# Reading an interface: a minibinder for a universal stress protein

Our starting design is a 90-residue minibinder that lays β-strands and a loop against a largely helical face of its target, a universal stress protein from Halobacteria. All structures and binding effects here are model predictions, not experimental findings.

Target: MQRGLVVVDKTDAHRGLIREAAEHAVGADAELVLFTTMTREEFESNAETLETIGSVENVSYDSDTALDAAANDVREFAADLLPAGVDVDVVARATDDDERADAVLDLASERDCDHVFVLGRRRSPTGKALFGDIAQRIALNFDGYVTLATS

Starting binder: MEQVKELVRKVLSRFGKGVEILEVRREPRPKVTVFKVPIILTDFKGRKENVTVFVVAEPLSEEWFKFKVGPFFRGRPVAPTVIEEKGDLN

The predicted pose of the binder on its target:
């Protein structure tokens, strides 16, 4: 592994995923990209909130400030899980849930990631649909290693 | 506005062991009301810091509001905490 991409939401299960990715990065002397998304509706709502506050403070915020906010939240969420010697970048993008897998694959290609870490979940004790739709789509379409964490 | 103060204390409690609210300044806008709430935050190491917290209250009906709490922390943008609850801003 030279550069890993970690698909992040702010849950306890994703803390475990980040820790696992960090251990791999230390062992391989690799870099990490932490990736989070928000829906387009959430992005527009957050951007409008920032604009409203800007009117009170006589400051103009651009729309990318809402993405910066999401990236800052992930960086804070992951801060105690990341060793000091690992080079970590955090990226946030606005994408709807049905496009999220494509956004992961696009970012992995753009950043030359050779490993993707994503949370999968069990759906049935009979083994049908062991992974979420996003994890399955990533595993079928990513040219490299995929780590699926189940909890 | 006791409800706004309670929302600020609730949301900011994850960042420290103490929240002292200095003021609640109401800033009405056409579709929402903004509350500017300067506080003193005592972090978990006991250090005190002046922080301004914003609360944006959007009415959903006569009795229900969507509150967006803390879209900024220490002058940096952060994702706000969204809470929908029954309220009275008067």
């Amino acid at each position: 592994m030279q550069r890993g991409l970690v698909v992040v939401d702010k849950t306890d299960a994703h803390r475990g995923l980040i820790r696992e990715a960090a251990e791999h990065a230390v062992g391989a002397d690799a870099e990490l990209v932490l990736f989070t998304t928000m829906t387009r509706e959430e992005f527009e709502s957050n951007a409008e909130t920032l604009e409203t506050i800007g009117s009170v403070e006589n400051v103009s915020y651009d729309s990318d400030t809402a993405l910066d906010a999401a990236a800052n939240d992930v960086r804070e969420f992951a801060a105690d899980l990341l060793p000091a010697g690992v080079d970590v970048d955090v990226v946030a993008r606005a994408t709807d849930d049905d496009e999220r897998a494509d956004a992961v694959l696009d970012l992995a290609s753009e950043r030359d990631c050779d490993h993707v870490f994503v949370l999968g979940r069990r759906r049935s004790p009979t083994g049908k649909a062991l992974f979420g739709d996003i994890a399955q789509r990533i595993a079928l379409n990513f040219d490299g290693y995929v780590t699926l964490a189940t909890s | 506005m006791e409800q706004v103060k309670e929302l600020v204390r609730k949301v900011l409690s994850r960042f420290g062991k103490g929240v002292e609210i200095l003021e609640v300044r109401r800033e009405p806008r056409p579709k929402v009301t903004v509350f500017k709430v300067p506080i003193i935050l005592t972090d978990f190491k006991g250090r005190k810091e002046n922080v301004t917290v914003f609360v944006v209250a959007e009415p959903l009906s006569e009795e229900w509001f969507k509150f967006k709490v803390g879209p900024f922390f220490r002058g940096r943008p952060v994702a706000p905490t969204v809470i929908e609850e029954k309220g009275d801003l008067n």

Binder strands 2 to 4 meet the target around I53, V56 and E57, where binder K36 forms a salt bridge with E57. Strand 5 lies against target S45, T49, L50, I53 and Y61, and the following loop reaches target N46, T65, A69, N72 and D73. Each round mutates the baseline, the best binder so far.

## Round 1: V34H/P77K

Binder V34, on strand 3, packs against target V56. Loop residue P77 rests on target T65 and A69, and its backbone hydrogen-bonds to N72. With V34H/P77K in place, the binder is predicted to underperform the baseline badly.

No reliable pose emerges. Both mutations put polar groups at largely nonpolar contacts, a plausible cost that we cannot assign to either alone.

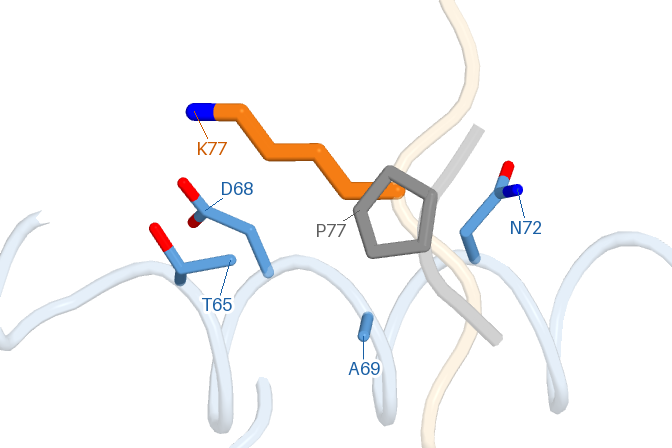
P77K near target T65, D68, A69 and N72, with the old side chain gray, the new one orange and target residues blue. Dashes in these pictures mark polar contacts in a single prediction; the text goes by what most predictions agree on, which may be fewer bonds.

## Round 2: R76I

In the binder loop, R76 only grazes target N72. According to the prediction, R76I binds about as well as the baseline.

The isoleucine packs against N72, but this apparently adds little. We keep arginine.

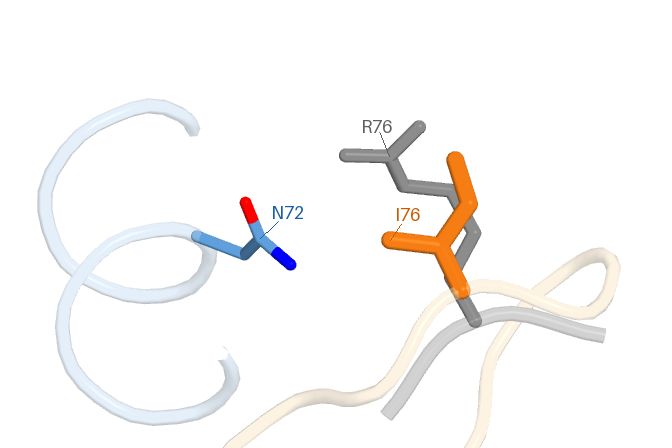
R76I beside target N72.

## Round 3: F72P/V78Y

Binder F72, on strand 5, packs against target L50, I53 and Y61, while loop residue V78 brushes A69 and D73. The computed consequence of F72P/V78Y for complex formation is a loss.

The variant has no dependable pose. Proline removes an aromatic ring and suits strands poorly, which may explain the result, although the bulky tyrosine could also contribute.

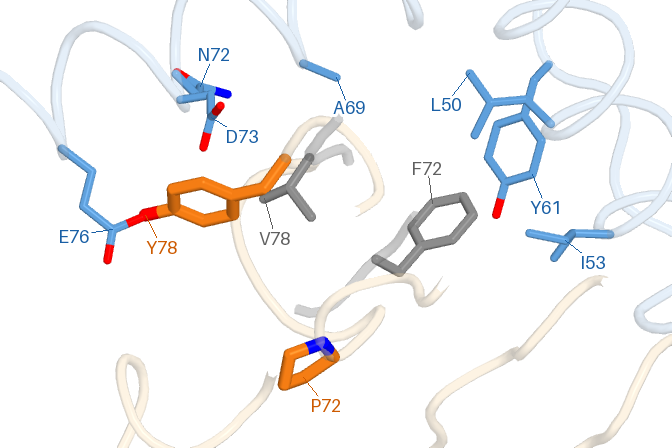
V78Y and F72P with target L50, I53, Y61, A69, N72, D73 and E76.

## Round 4: R47N/K68Y

Binder R47, on strand 4, makes no lasting target contact. K68, on strand 5, hydrogen-bonds to target S45 and T49 and packs along T49. Engineered into the baseline, R47N/K68Y is expected to loosen binding greatly.

The complex cannot be modelled with confidence. A rigid ring may be unable to reproduce lysine's hydrogen bonds, though R47N could matter indirectly.

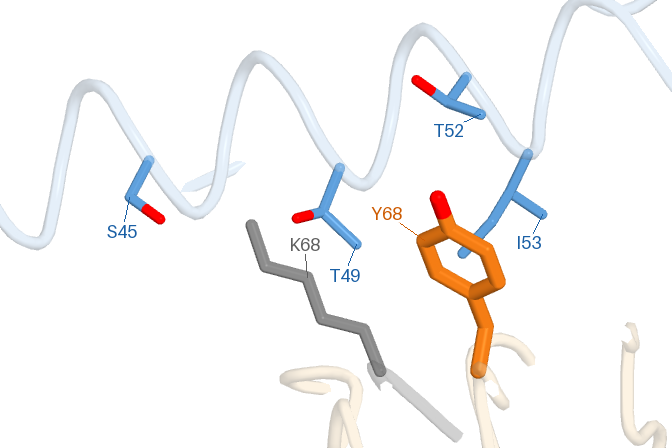
K68Y near target S45, T49, T52 and I53.

## Round 5: K68D/A79P

Binder K68, the partner of target S45 and T49, changes along with loop residue A79, whose backbone hydrogen-bonds to target D73. The forecast is that K68D/A79P weakens binding severely.

Again the placement is uncertain. Aspartate is short and brings negative charge to an acidic target, while proline has no backbone NH to donate. Either could be responsible.

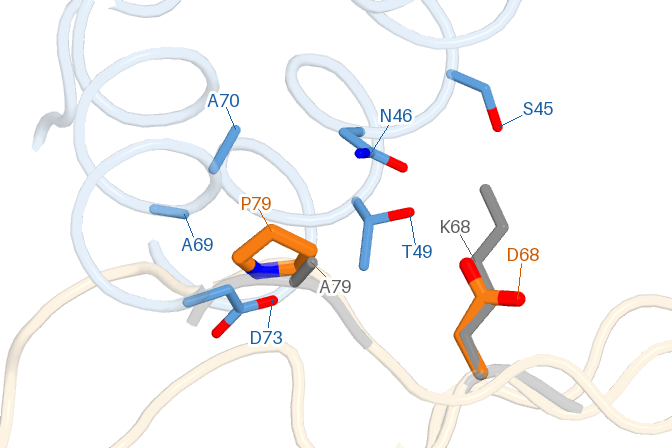
K68D/A79P laid onto the earlier design's pose, with target S45, N46, T49, A69, A70 and D73.

## Round 6: K68R/A79S

We revisit the same binder positions, K68 at target S45 and T49, and A79 at target D73. With K68R/A79S in place, the binder is predicted to outbind the baseline by a wide margin.

R68 still hydrogen-bonds to S45 and packs on T49. S79 keeps the backbone bond to D73 and adds hydrogen bonds to D73 and the backbone of target A70. A long cation and a small hydroxyl seem to suit these polar sites, but we cannot divide the credit. Both mutations enter the baseline.

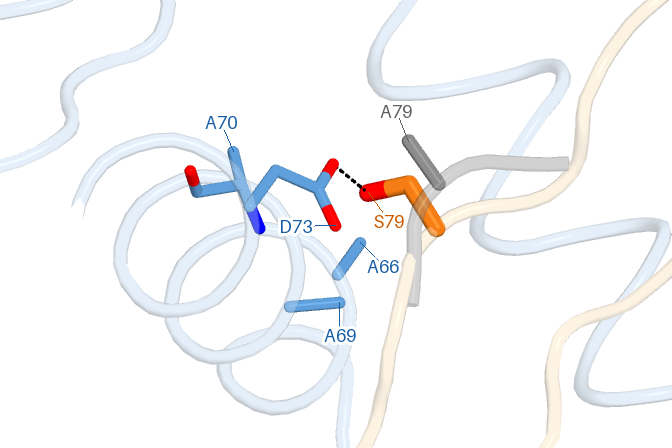
A79S among target A66, A69, A70 and D73.

## Round 7: F15L/S79Q

Binder F15, on helix 1, packs against target E76, and S79 hydrogen-bonds to A70 and D73. According to the prediction, F15L/S79Q binds worse than the baseline.

L15 loses steady contact. Q79 packs on target A69, A70 and D73 but retains only its backbone hydrogen bond to D73. Elsewhere, binder K36 stops packing on target E57, and binder F72 gains packing on L50. Losing either the ring or serine's bonds could account for the decline.

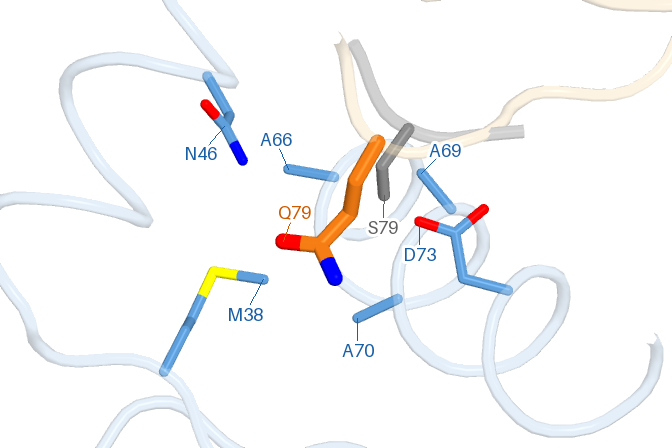
S79Q with target M38, N46, A66, A69, A70 and D73.

## Round 8: G70F

Binder G70, on strand 5, scarcely reaches target T49 and I53. For complex formation, G70F is computed to be a gain.

The new ring packs against target T49, L50 and I53, and binder V56 now also meets T49. Phenylalanine probably covers nonpolar surface that glycine leaves open, and it is generally a better strand former. This mutation acts alone, so it earns the credit and joins the baseline.

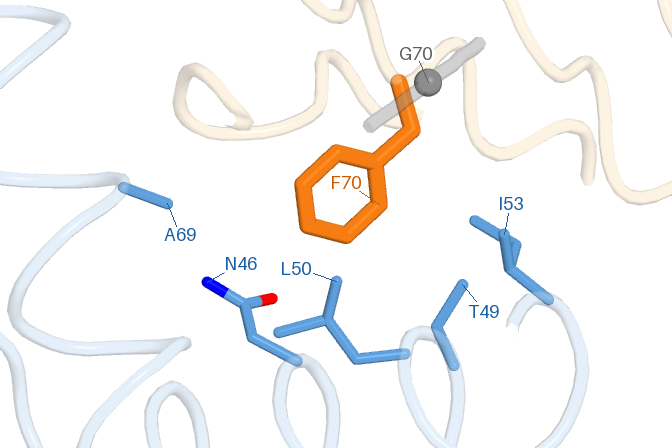
G70F with target N46, T49, L50, I53 and A69.

## Round 9: T52I

Binder T52, on strand 4, has no persistent contact with the target. Engineered into the baseline, T52I is predicted to leave binding much as it is.

Isoleucine makes no steady contact either, so its greasier side chain presumably has nothing to offer the interface. Threonine stays.

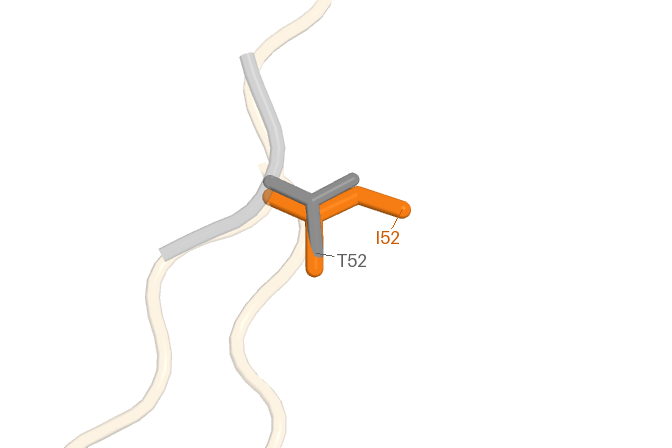
T52I, with no target residue close enough to draw.

## Round 10: F15H/P77H

Binder F15 lies against target E76. P77 now packs on target L50 as well as T65 and A69, with its backbone bonded to N72. The expectation is that F15H/P77H weakens binding.

H15 hardly reaches E76, and H77 keeps proline's contacts except L50. Binder R14 and R74 lose their salt bridges to target D73 and E76, and binder V78 comes off D73. New bonds from binder R76 to E76 and S79 to D73 apparently do not compensate.

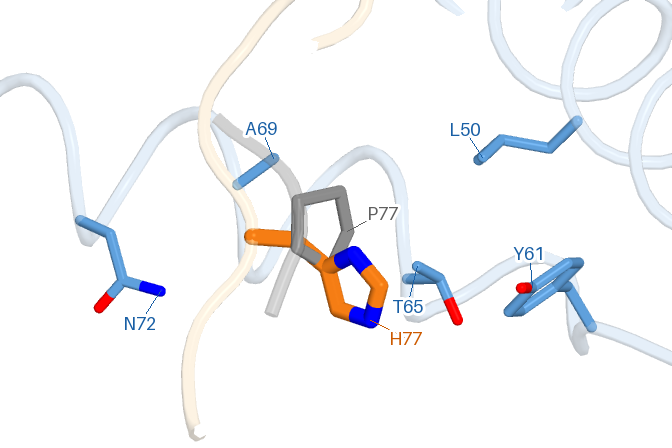
P77H with target L50, Y61, T65, A69 and N72.

## Round 11: F72L/V78I

Binder F72 spans target L50, I53 and Y61, and V78 now packs on N72 and D73. With F72L/V78I in place, the binder is modelled as underperforming the baseline.

I78 preserves valine's contacts, whereas L72 merely skims Y61. Lost aromatic packing is the likelier cause, though it is not isolated. Even a conservative swap can leave a patch uncovered.

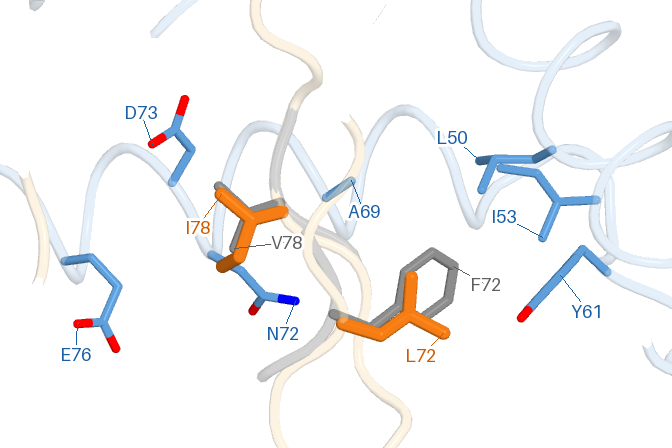
V78I and F72L near target L50, I53, Y61, A69, N72, D73 and E76.

## Round 12: R14A

Binder R14, on helix 1, forms a salt bridge with target D73 but also sits near the like charge of target K10. According to the prediction, R14A binds worse than the baseline.

Alanine makes no steady contact, removing attraction and repulsion together. We infer that the salt bridge outweighs the unfavorable neighbor.

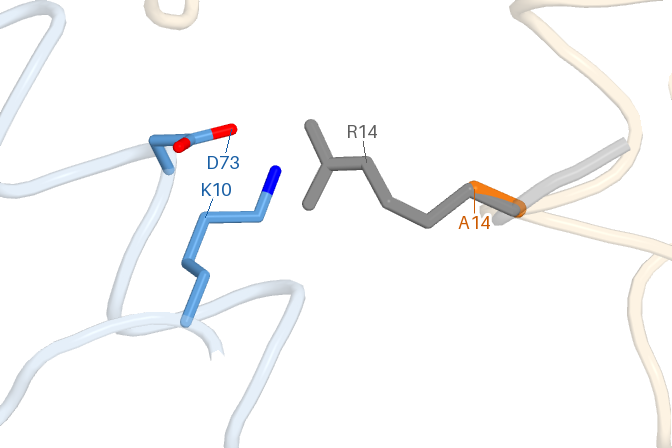
R14A near target K10 and D73.

## Round 13: F54Y/F72P

Binder F54, on strand 4, packs against target I53 and E57, while F72 covers L50, I53 and Y61. The predicted consequence of F54Y/F72P is a large loss in binding.

Y54 keeps its packing and adds a hydrogen bond to E57, but P72 loses steady contact. Binder R29 shifts from target V56 to T52, and binder R14 loses its bridge to D73. Proline is the main suspect, consistent with round 3, though tyrosine is never tested alone.

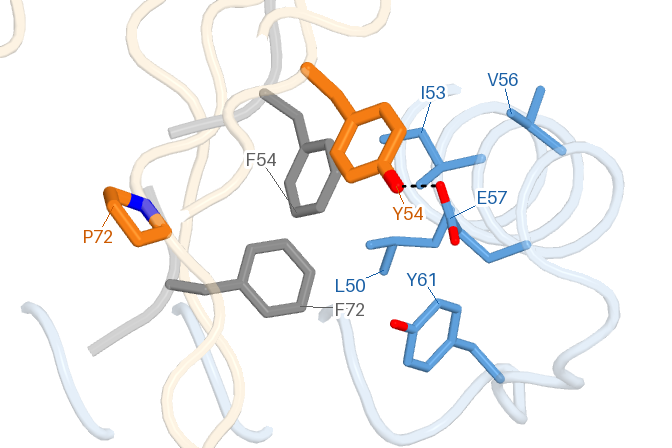
F54Y and F72P with target L50, I53, V56, E57 and Y61.

## Round 14: R74K

In the binder loop, R74 forms a salt bridge with target E76. Engineered into the baseline, R74K is expected to roughly preserve binding.

Lysine makes no lasting contact, so this bridge appears dispensable, unlike that of binder R14. The baseline retains arginine.

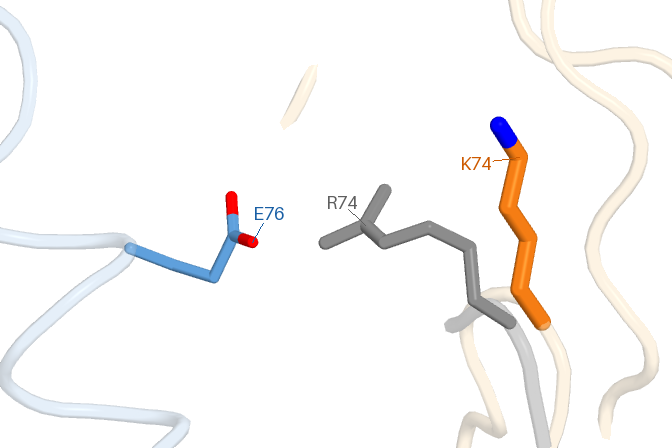
R74K near target E76.

## Round 15: F72M/S79L

Binder F72 packs on target L50, I53 and Y61. In the current baseline, S79 packs on target D73 and makes a backbone-to-backbone hydrogen bond with A69. The prediction is that F72M/S79L weakens binding sharply.

M72 reaches only Y61. L79 packs on A69, A70 and D73 without that hydrogen bond, and binder R76 replaces R74 as the partner of target E76. Both thinner packing at 72 and extra bulk at 79 may contribute.

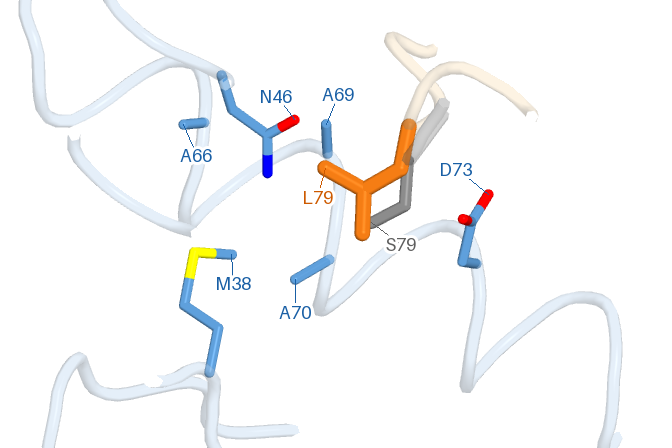
S79L with target M38, N46, A66, A69, A70 and D73.

## What this target wants

The best design comes from round 8 and carries K68R/G70F/A79S. It has a confidently modelled interface and is predicted to bind far better than the start.

Final binder: MEQVKELVRKVLSRFGKGVEILEVRREPRPKVTVFKVPIILTDFKGRKENVTVFVVAEPLSEEWFKFRVFPFFRGRPVSPTVIEEKGDLN

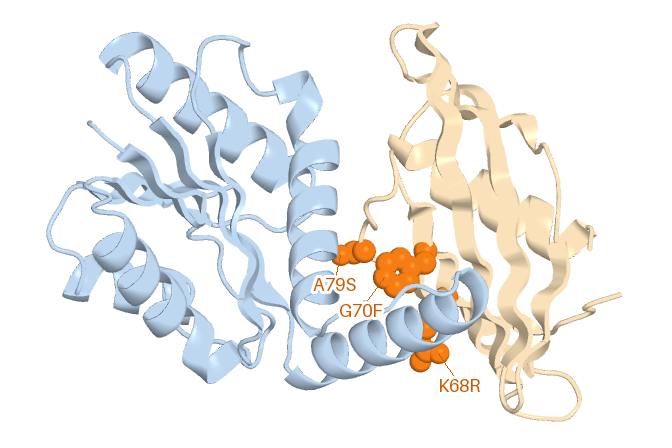
The final complex, with the target pale blue, the binder pale orange and side chains changed from the start as orange spheres.

The predictions favor aromatic cover over target T49, L50, I53 and Y61, supplied by binder F70 and F72, with F54 alongside on I53 and E57. Around this core they favor a long cation at binder 68 for target S45, a small polar residue at 79 near A69 and D73, and arginine at 14 for D73. Binder F15, V34 and P77 are worth retaining for their packing. The evidence for these three, and for 68, 72 and 79, comes only from paired mutations.

They argue against proline or aliphatic replacements at binder 72, aspartate or tyrosine at 68, proline or larger side chains at 79, and alanine at 14. Binder positions 52, 74 and 76 tolerate the substitutions tried, with no predicted benefit.